Design review of a minibinder against a cyanobacterial rhodanese domain

The target, from a rhodanese domain-containing protein of Cyanophyceae: MSLKPIDPAFSEITVEALRYYLQTQSAAGIQLLDVREPQEVEIAHLEGFENWPLSQFPQWSDTLSTRLDPHAETIVICHHGMRSAQMCQWLVQQGFTQVKNLVGGIDAYSLRVDPTIPRY

The starting binder, 64 residues long: QRLDRFLTEEEAWRRAERFYERLARRGNGDFFRRFGSREEALRFFFFFFYYTRNEYVRDMRRAQ

A model of the two together, with the target as the first chain:
Amino acid sequence: MSLKPIDPAFSEITVEALRYYLQTQSAAGIQLLDVREPQEVEIAHLEGFENWPLSQFPQWSDTLSTRLDPHAETIVICHHGMRSAQMCQWLVQQGFTQVKNLVGGIDAYSLRVDPTIPRY
Amino acid sequence: QRLDRFLTEEEAWRRAERFYERLARRGNGDFFRRFGSREEALRFFFFFFYYTRNEYVRDMRRAQ
Repeated sequence: MSLKPIDPAFSEITVEALRYYLQTQSAAGIQLLDVREPQEVEIAHLEGFENWPLSQFPQWSDTLSTRLDPHAETIVICHHGMRSAQMCQWLVQQGFTQVKNLVGGIDAYSLRVDPTIPRY
Repeated sequence: QRLDRFLTEEEAWRRAERFYERLARRGNGDFFRRFGSREEALRFFFFFFYYTRNEYVRDMRRAQ
């Protein structure tokens, strides 16, 4: 019968909203994922984010159900928000119910929130 | 692993096929229910591998 009429959605979150989460205890229980490659994380990093490099996706993707709660809020970042959108789509496909992509990525966070974070 | 060059479509398809075969050997029934068919899963993985690598390469070249 019928296909879904719309793609399951992930939401967008702004860097200002993310700053609020990171500055308060609201981040407790939120899954914070950085899908950039390790060499990018060496340049710049947001505290509280766990690195899940997309180049290693085949090695870690089948551990999602044991390491992450699919019903907990999950925020995904990359450099500009484009690669992380693909991860968000994967998470929705895997049954995650509260997935958010950071618009503009860590680059936008550096520009608008915390200029001490290096840009590259 | 060479992260500094683009994937071709052929390479991305091979990665998608290998990844699908590995998941199929693990017998993850929930995984297959979410995709509907092998072909849908392969197209998803193809696009995922092709896009994420090639976006990374474009991004890193622009940063230099």

The target site runs from a hydrophobic patch around L54, F57, P58 and W90, bordered by acidic D62, to a more polar area around E40, H79, H80 and R83. The binder lays its third helix across both, while its first two helices and its loops cover the edges. All structures and binding effects described here come from computation rather than experiment.

Round 1 makes L23K, and predicted affinity improves. The leucine, in the binder's first helix, only grazes target D62, whereas lysine rests against it and forms a salt bridge. Charge pairing probably explains the gain, which comes despite binder R22 losing a hydrogen bond to the target backbone. K23 is carried forward.

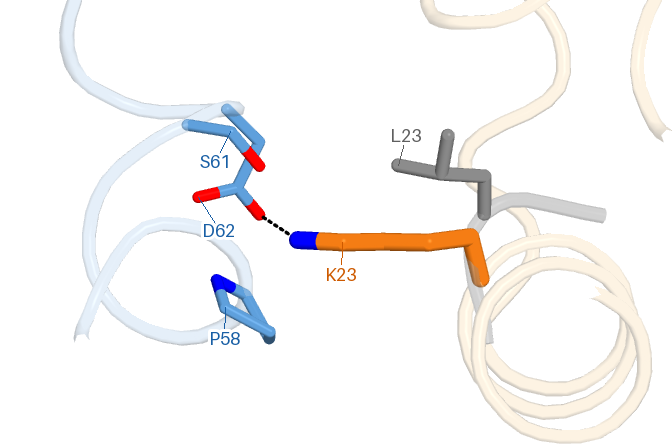
L23K near target P58, S61 and D62, with the old side chain gray, the new one orange and target residues blue. Dashes in these pictures mark polar contacts in a single prediction; some don't hold up in repeat predictions, and the text doesn't count them.

Round 2 pairs N28K with R43E, with no clear consequence for modelled complex formation. In the binder's second helix, position 28 trades a hydrogen bond to target D62 for a salt bridge, while position 43 makes no lasting target contact either way. Neither mutation is kept.

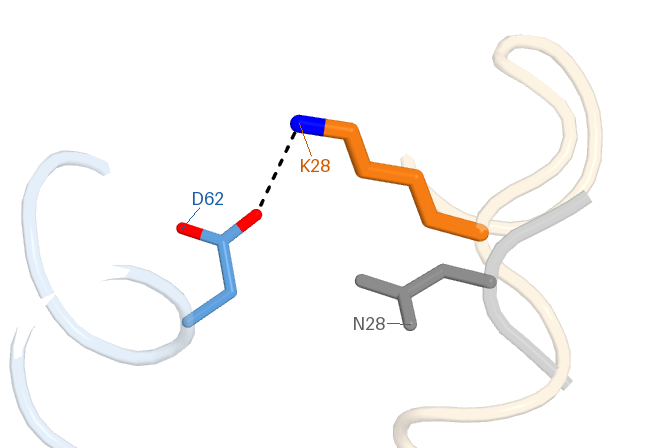
N28K beside target D62.

Round 3 places R34N and Y51L in the best design so far, and the pair seems unfavorable to predicted binding. Binder loop residue 34 lets go of target Q94, and third-helix residue 51 lets go of target M82. This comparison cannot separate their effects, and both are dropped.

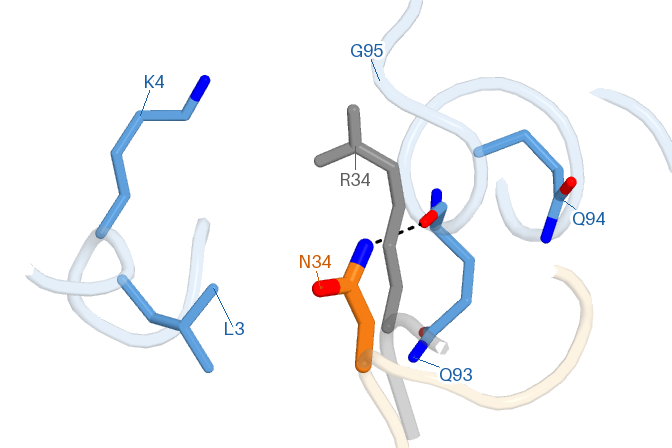
R34N with target L3, K4, Q93, Q94 and G95.

In round 4, the binder carrying R34N alone shows about the same computed affinity as the best design so far. Asparagine gives up packing against target Q93 and Q94 but hydrogen-bonds to the Q93 backbone. The previous loss therefore probably involves Y51L, alone or in combination. The binder keeps R34.

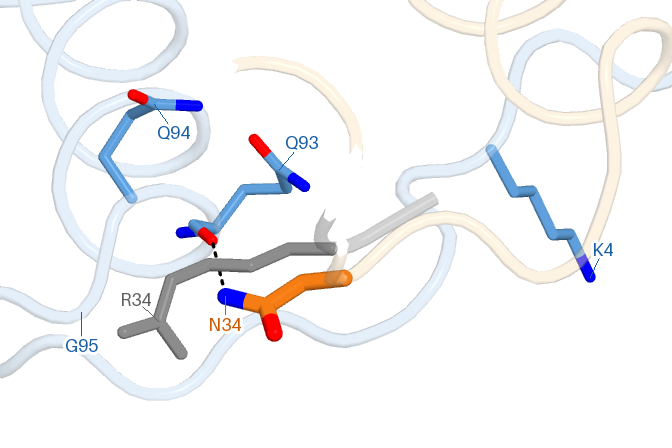
R34N with target K4, Q93, Q94 and G95.

With F48L in place in round 5, the design is expected to bind worse. Leucine in the middle of the third helix still reaches target L54 and F57 but loses Q86. The larger ring likely fills this space better, and it stays.

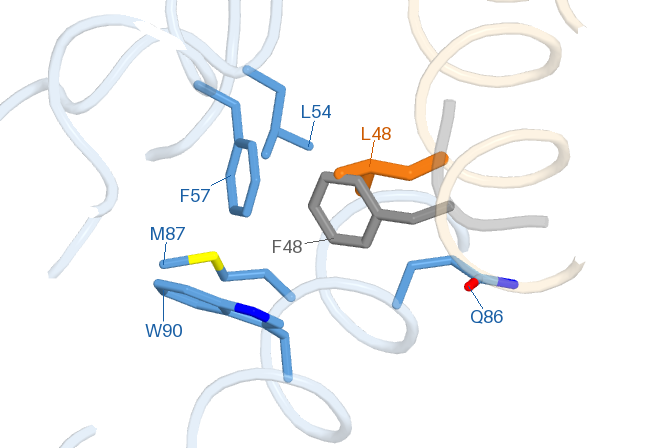
F48L among target L54, F57, Q86, M87 and W90.

Round 6 tries Y51N, and predicted affinity is essentially unaltered, so tyrosine remains. Asparagine touches target Q86 and loses M82, just as leucine does in round 3. That lost contact thus cannot by itself explain the earlier setback.

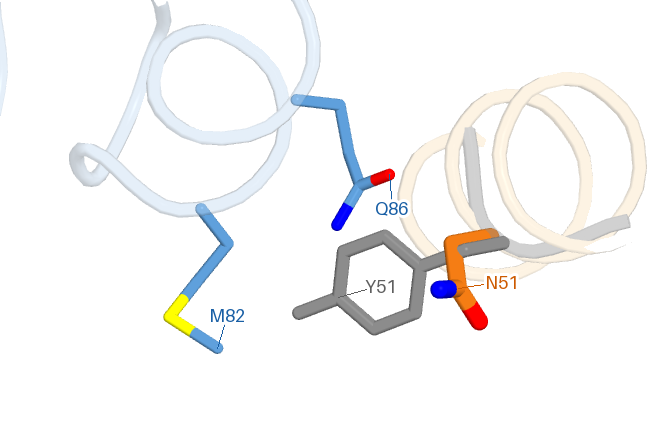
Y51N beside target M82 and Q86.

Round 7 combines F35Y and F48Y, and the modelled consequence is a large loss of binding. The binder's loop residue F35 normally lies against target W90 and Q93, and its F48 against target L54, F57 and Q86. The variant cannot be placed reliably and is discarded. Burying a hydroxyl may be costly, but neither mutation is isolated.

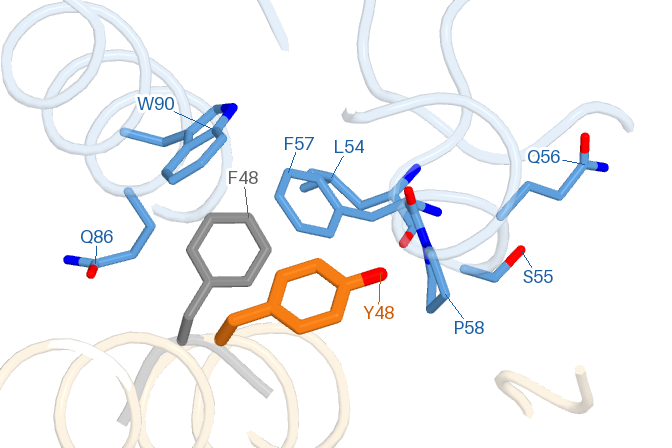
F48Y, overlaid on the earlier design's pose, with target L54, S55, Q56, F57, P58, Q86 and W90.

In round 8, N28D and Y51F together appear inconsequential for predicted binding and are not adopted. Phenylalanine preserves the contacts with target M82 and Q86, suggesting that the hydroxyl is dispensable. Aspartate replaces a hydrogen bond to target D62 with a nearby like charge, yet the pair shows no net penalty.

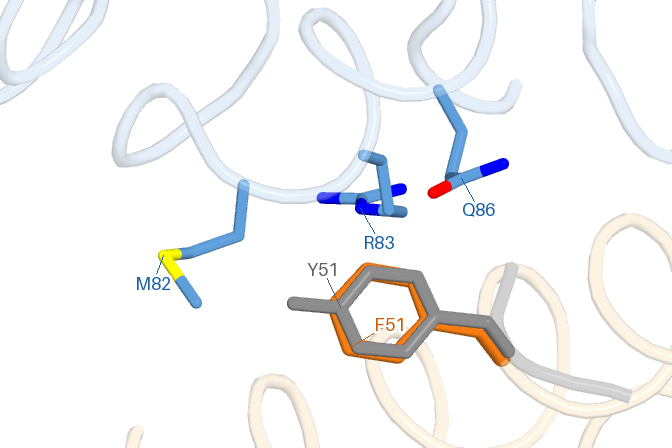
Y51F near target M82, R83 and Q86.

Round 9 introduces M60V, which loses computed affinity relative to the best design so far. Methionine, late in the third helix, reaches target E40 and Y120, while valine holds no stable target contact. The short, branched side chain presumably lacks the reach, so methionine stays.

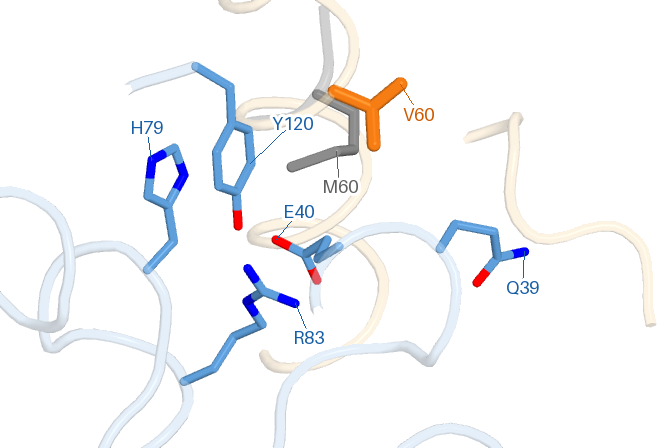
M60V with target Q39, E40, H79, R83 and Y120.

With F31Y in round 10, the design is expected to bind about as well as before. The second-helix phenylalanine touches target S61 and W90 and makes a backbone hydrogen bond to Q94, whereas tyrosine only brushes Q94. The contacts do not explain this tolerance, and the mutation is not kept.

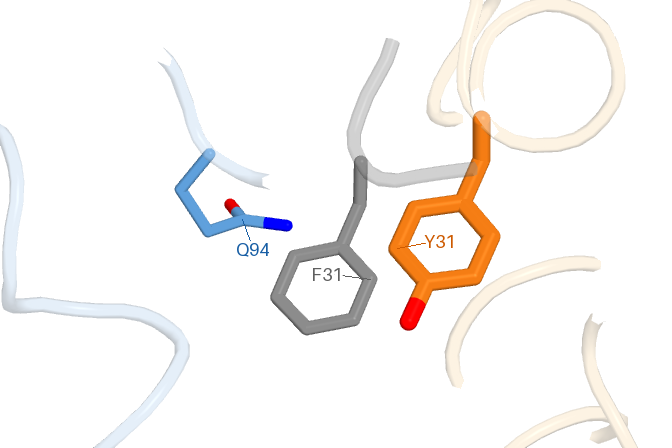
F31Y near target Q94, with the old binder overlaid on the new pose.

Round 11 makes F19G and M60Q, and predicted affinity is severely compromised, with no dependable pose. Glycine removes a first-helix ring that covers target F57 and P58, and it may also loosen the helix. Glutamine puts a polar group where methionine meets target E40 and Y120. Either could contribute, and both are rejected.

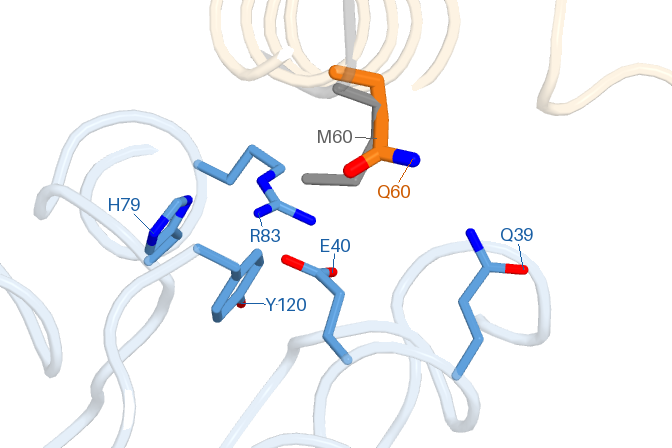
M60Q, overlaid on the earlier design's pose, with target Q39, E40, H79, R83 and Y120.

Round 12 joins F35N to F44W, at a large cost to modelled complex formation. Tryptophan in the third helix keeps target Q89 and W90 and adds a hydrogen bond to Q93. However, binder positions 35 and 45 both lose target W90. Uncovering that ring is a plausible cause, though the mutations are not separated. Neither is retained.

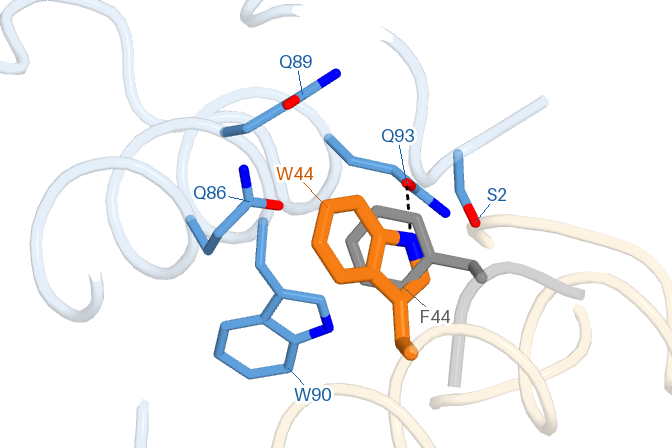
F44W with target S2, Q86, Q89, W90 and Q93.

Round 13 puts L3S into the best design so far, and it seems unfavorable to computed binding. Leucine in the binder's opening loop rests against target E37 and S55, while serine engages neither steadily. Side-chain bulk appears useful even at this edge, and leucine stays.

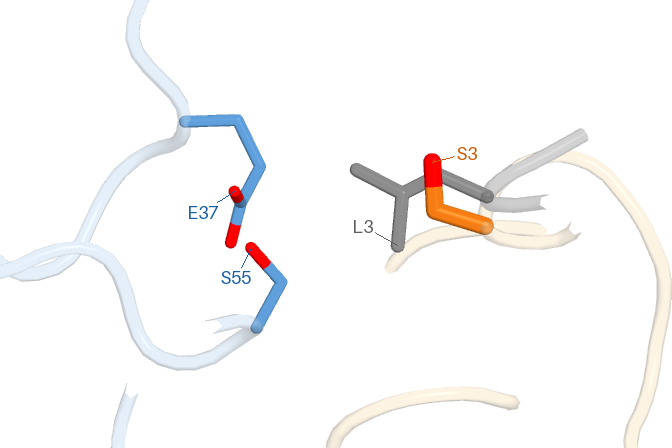
Binder L3S beside target E37 and S55.

In round 14, the binder carrying F31E shows little change in predicted affinity. Glutamate only skims target W90 and Q94, giving up the ring's packing, which again suggests that binder position 31 does not need phenylalanine. The best design so far stands.

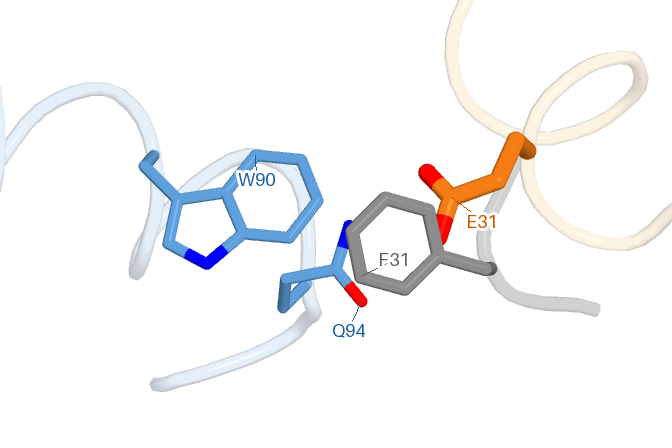
F31E near target W90 and Q94, with the old binder overlaid on the new pose.

With L3F and K23L in round 15, the design is expected to bind far worse. Phenylalanine retains the contacts with target E37 and S55, but the reversion removes the salt bridge to target D62. Binder F45 also parts from target F57 and W90. The missing bridge probably contributes, although a cost from L3F cannot be excluded. Both are dropped.

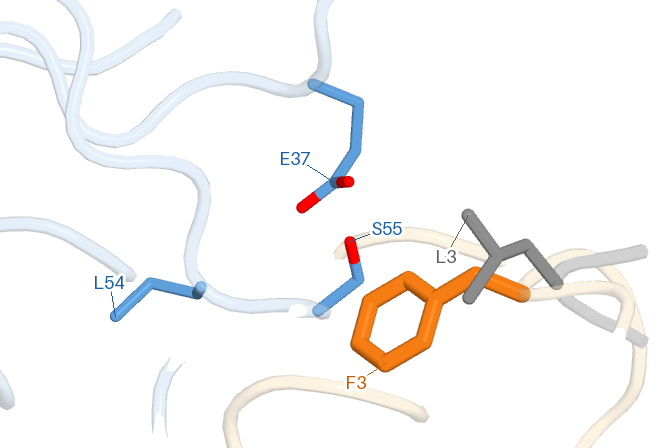
Binder L3F near target E37, L54 and S55.

Round 16 tests E9R with K23L, and predicted affinity is compromised. Binder position 9, in the first helix, has no lasting target contact with either side chain, while the salt bridge to target D62 disappears again. Together with round 1, this supports lysine at binder position 23. Neither mutation is kept.

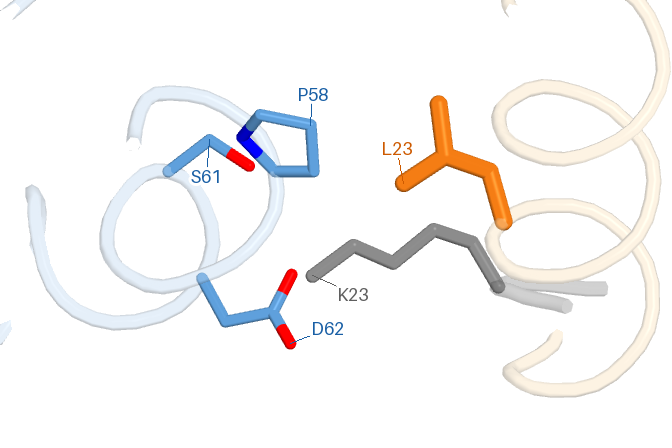
K23L near target P58, S61 and D62.

Round 17 brings D59E, which makes no appreciable difference to modelled binding. The longer third-helix acid keeps the salt bridge to target R83 and the hydrogen bond to H79, and it touches H80 instead of hydrogen-bonding to it. Either acid seems to suit this polar area, despite target E40 nearby. Aspartate remains.

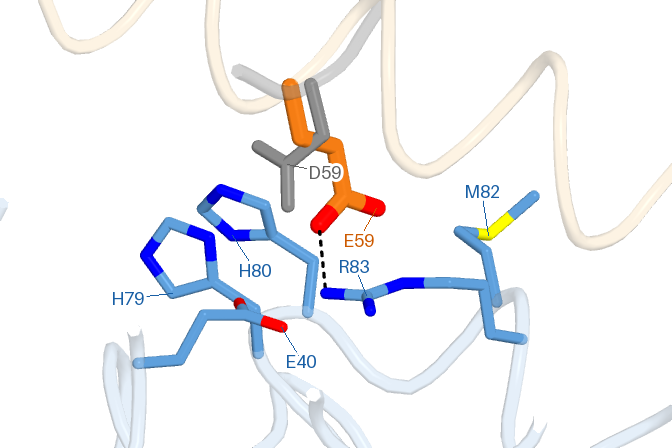
D59E among target E40, H79, H80, M82 and R83.

In round 18, F31L and E55D together seem inconsequential for predicted binding and are not adopted. Leucine keeps target W90 and Q94 while exchanging S61 for D62. The shorter acid in the third helix keeps target R83 but loses M82. Opposing effects could be cancelling, though that is untested.

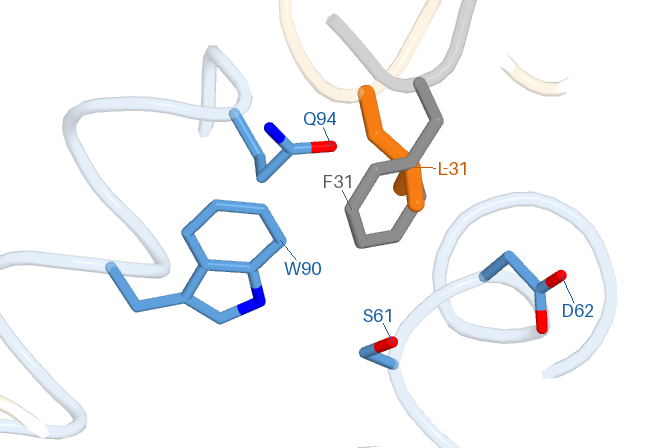
F31L with target S61, D62, W90 and Q94.

In round 19, the binder carrying N28K and F31L gains computed affinity over the best design so far. Both new side chains lie against target D62. Binder K23 packs less against that residue but keeps its salt bridge and adds a hydrogen bond to the backbone of target P58. Each mutation has appeared in a neutral pair, so they may cooperate, or their earlier partners may have masked a benefit. Both are kept.

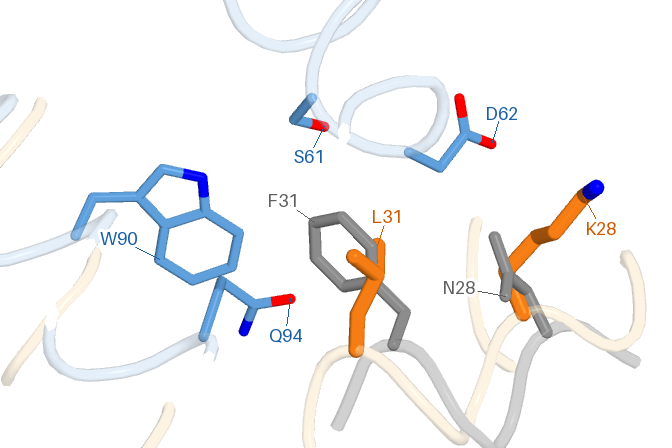
F31L and N28K with target S61, D62, W90 and Q94.

The best design overall carries L23K, N28K and F31L. It is predicted to bind far better than the start, with a confidently modelled interface.

Its sequence: QRLDRFLTEEEAWRRAERFYERKARRGKGDLFRRFGSREEALRFFFFFFYYTRNEYVRDMRRAQ

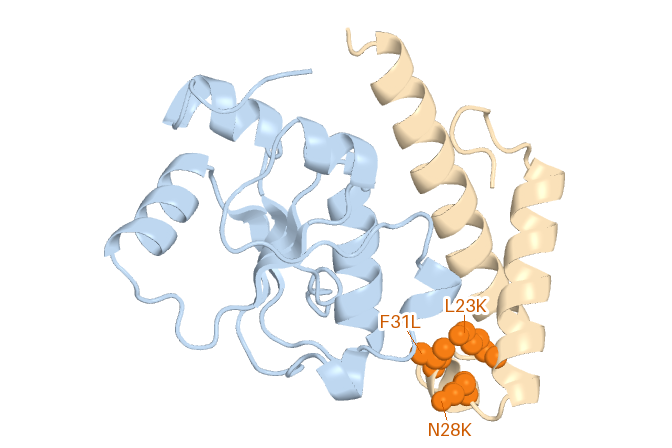
The whole final complex, with the target pale blue, the binder pale orange and the side chains changed from the start as orange spheres.

The predictions favor a binder that covers the target's hydrophobic patch with aromatic rings and meets target D62 with positive charge. On the binder, that means K23, best accompanied by K28 and L31 together, and a phenylalanine core at positions 19, 35, 44, 45, 48 and 49, of which only F48 is tested alone. They also favor leucine at binder position 3, the reach of methionine at 60, and either acid at 59 facing target H79 and R83. Binder positions 31, 34 and 51 tolerate some variety. The changes to avoid are removing the lysine at 23, shortening the side chains at 3, 48 or 60, combining R34N with Y51L, and the tested pairs that strip rings from the core or add hydroxyls to it.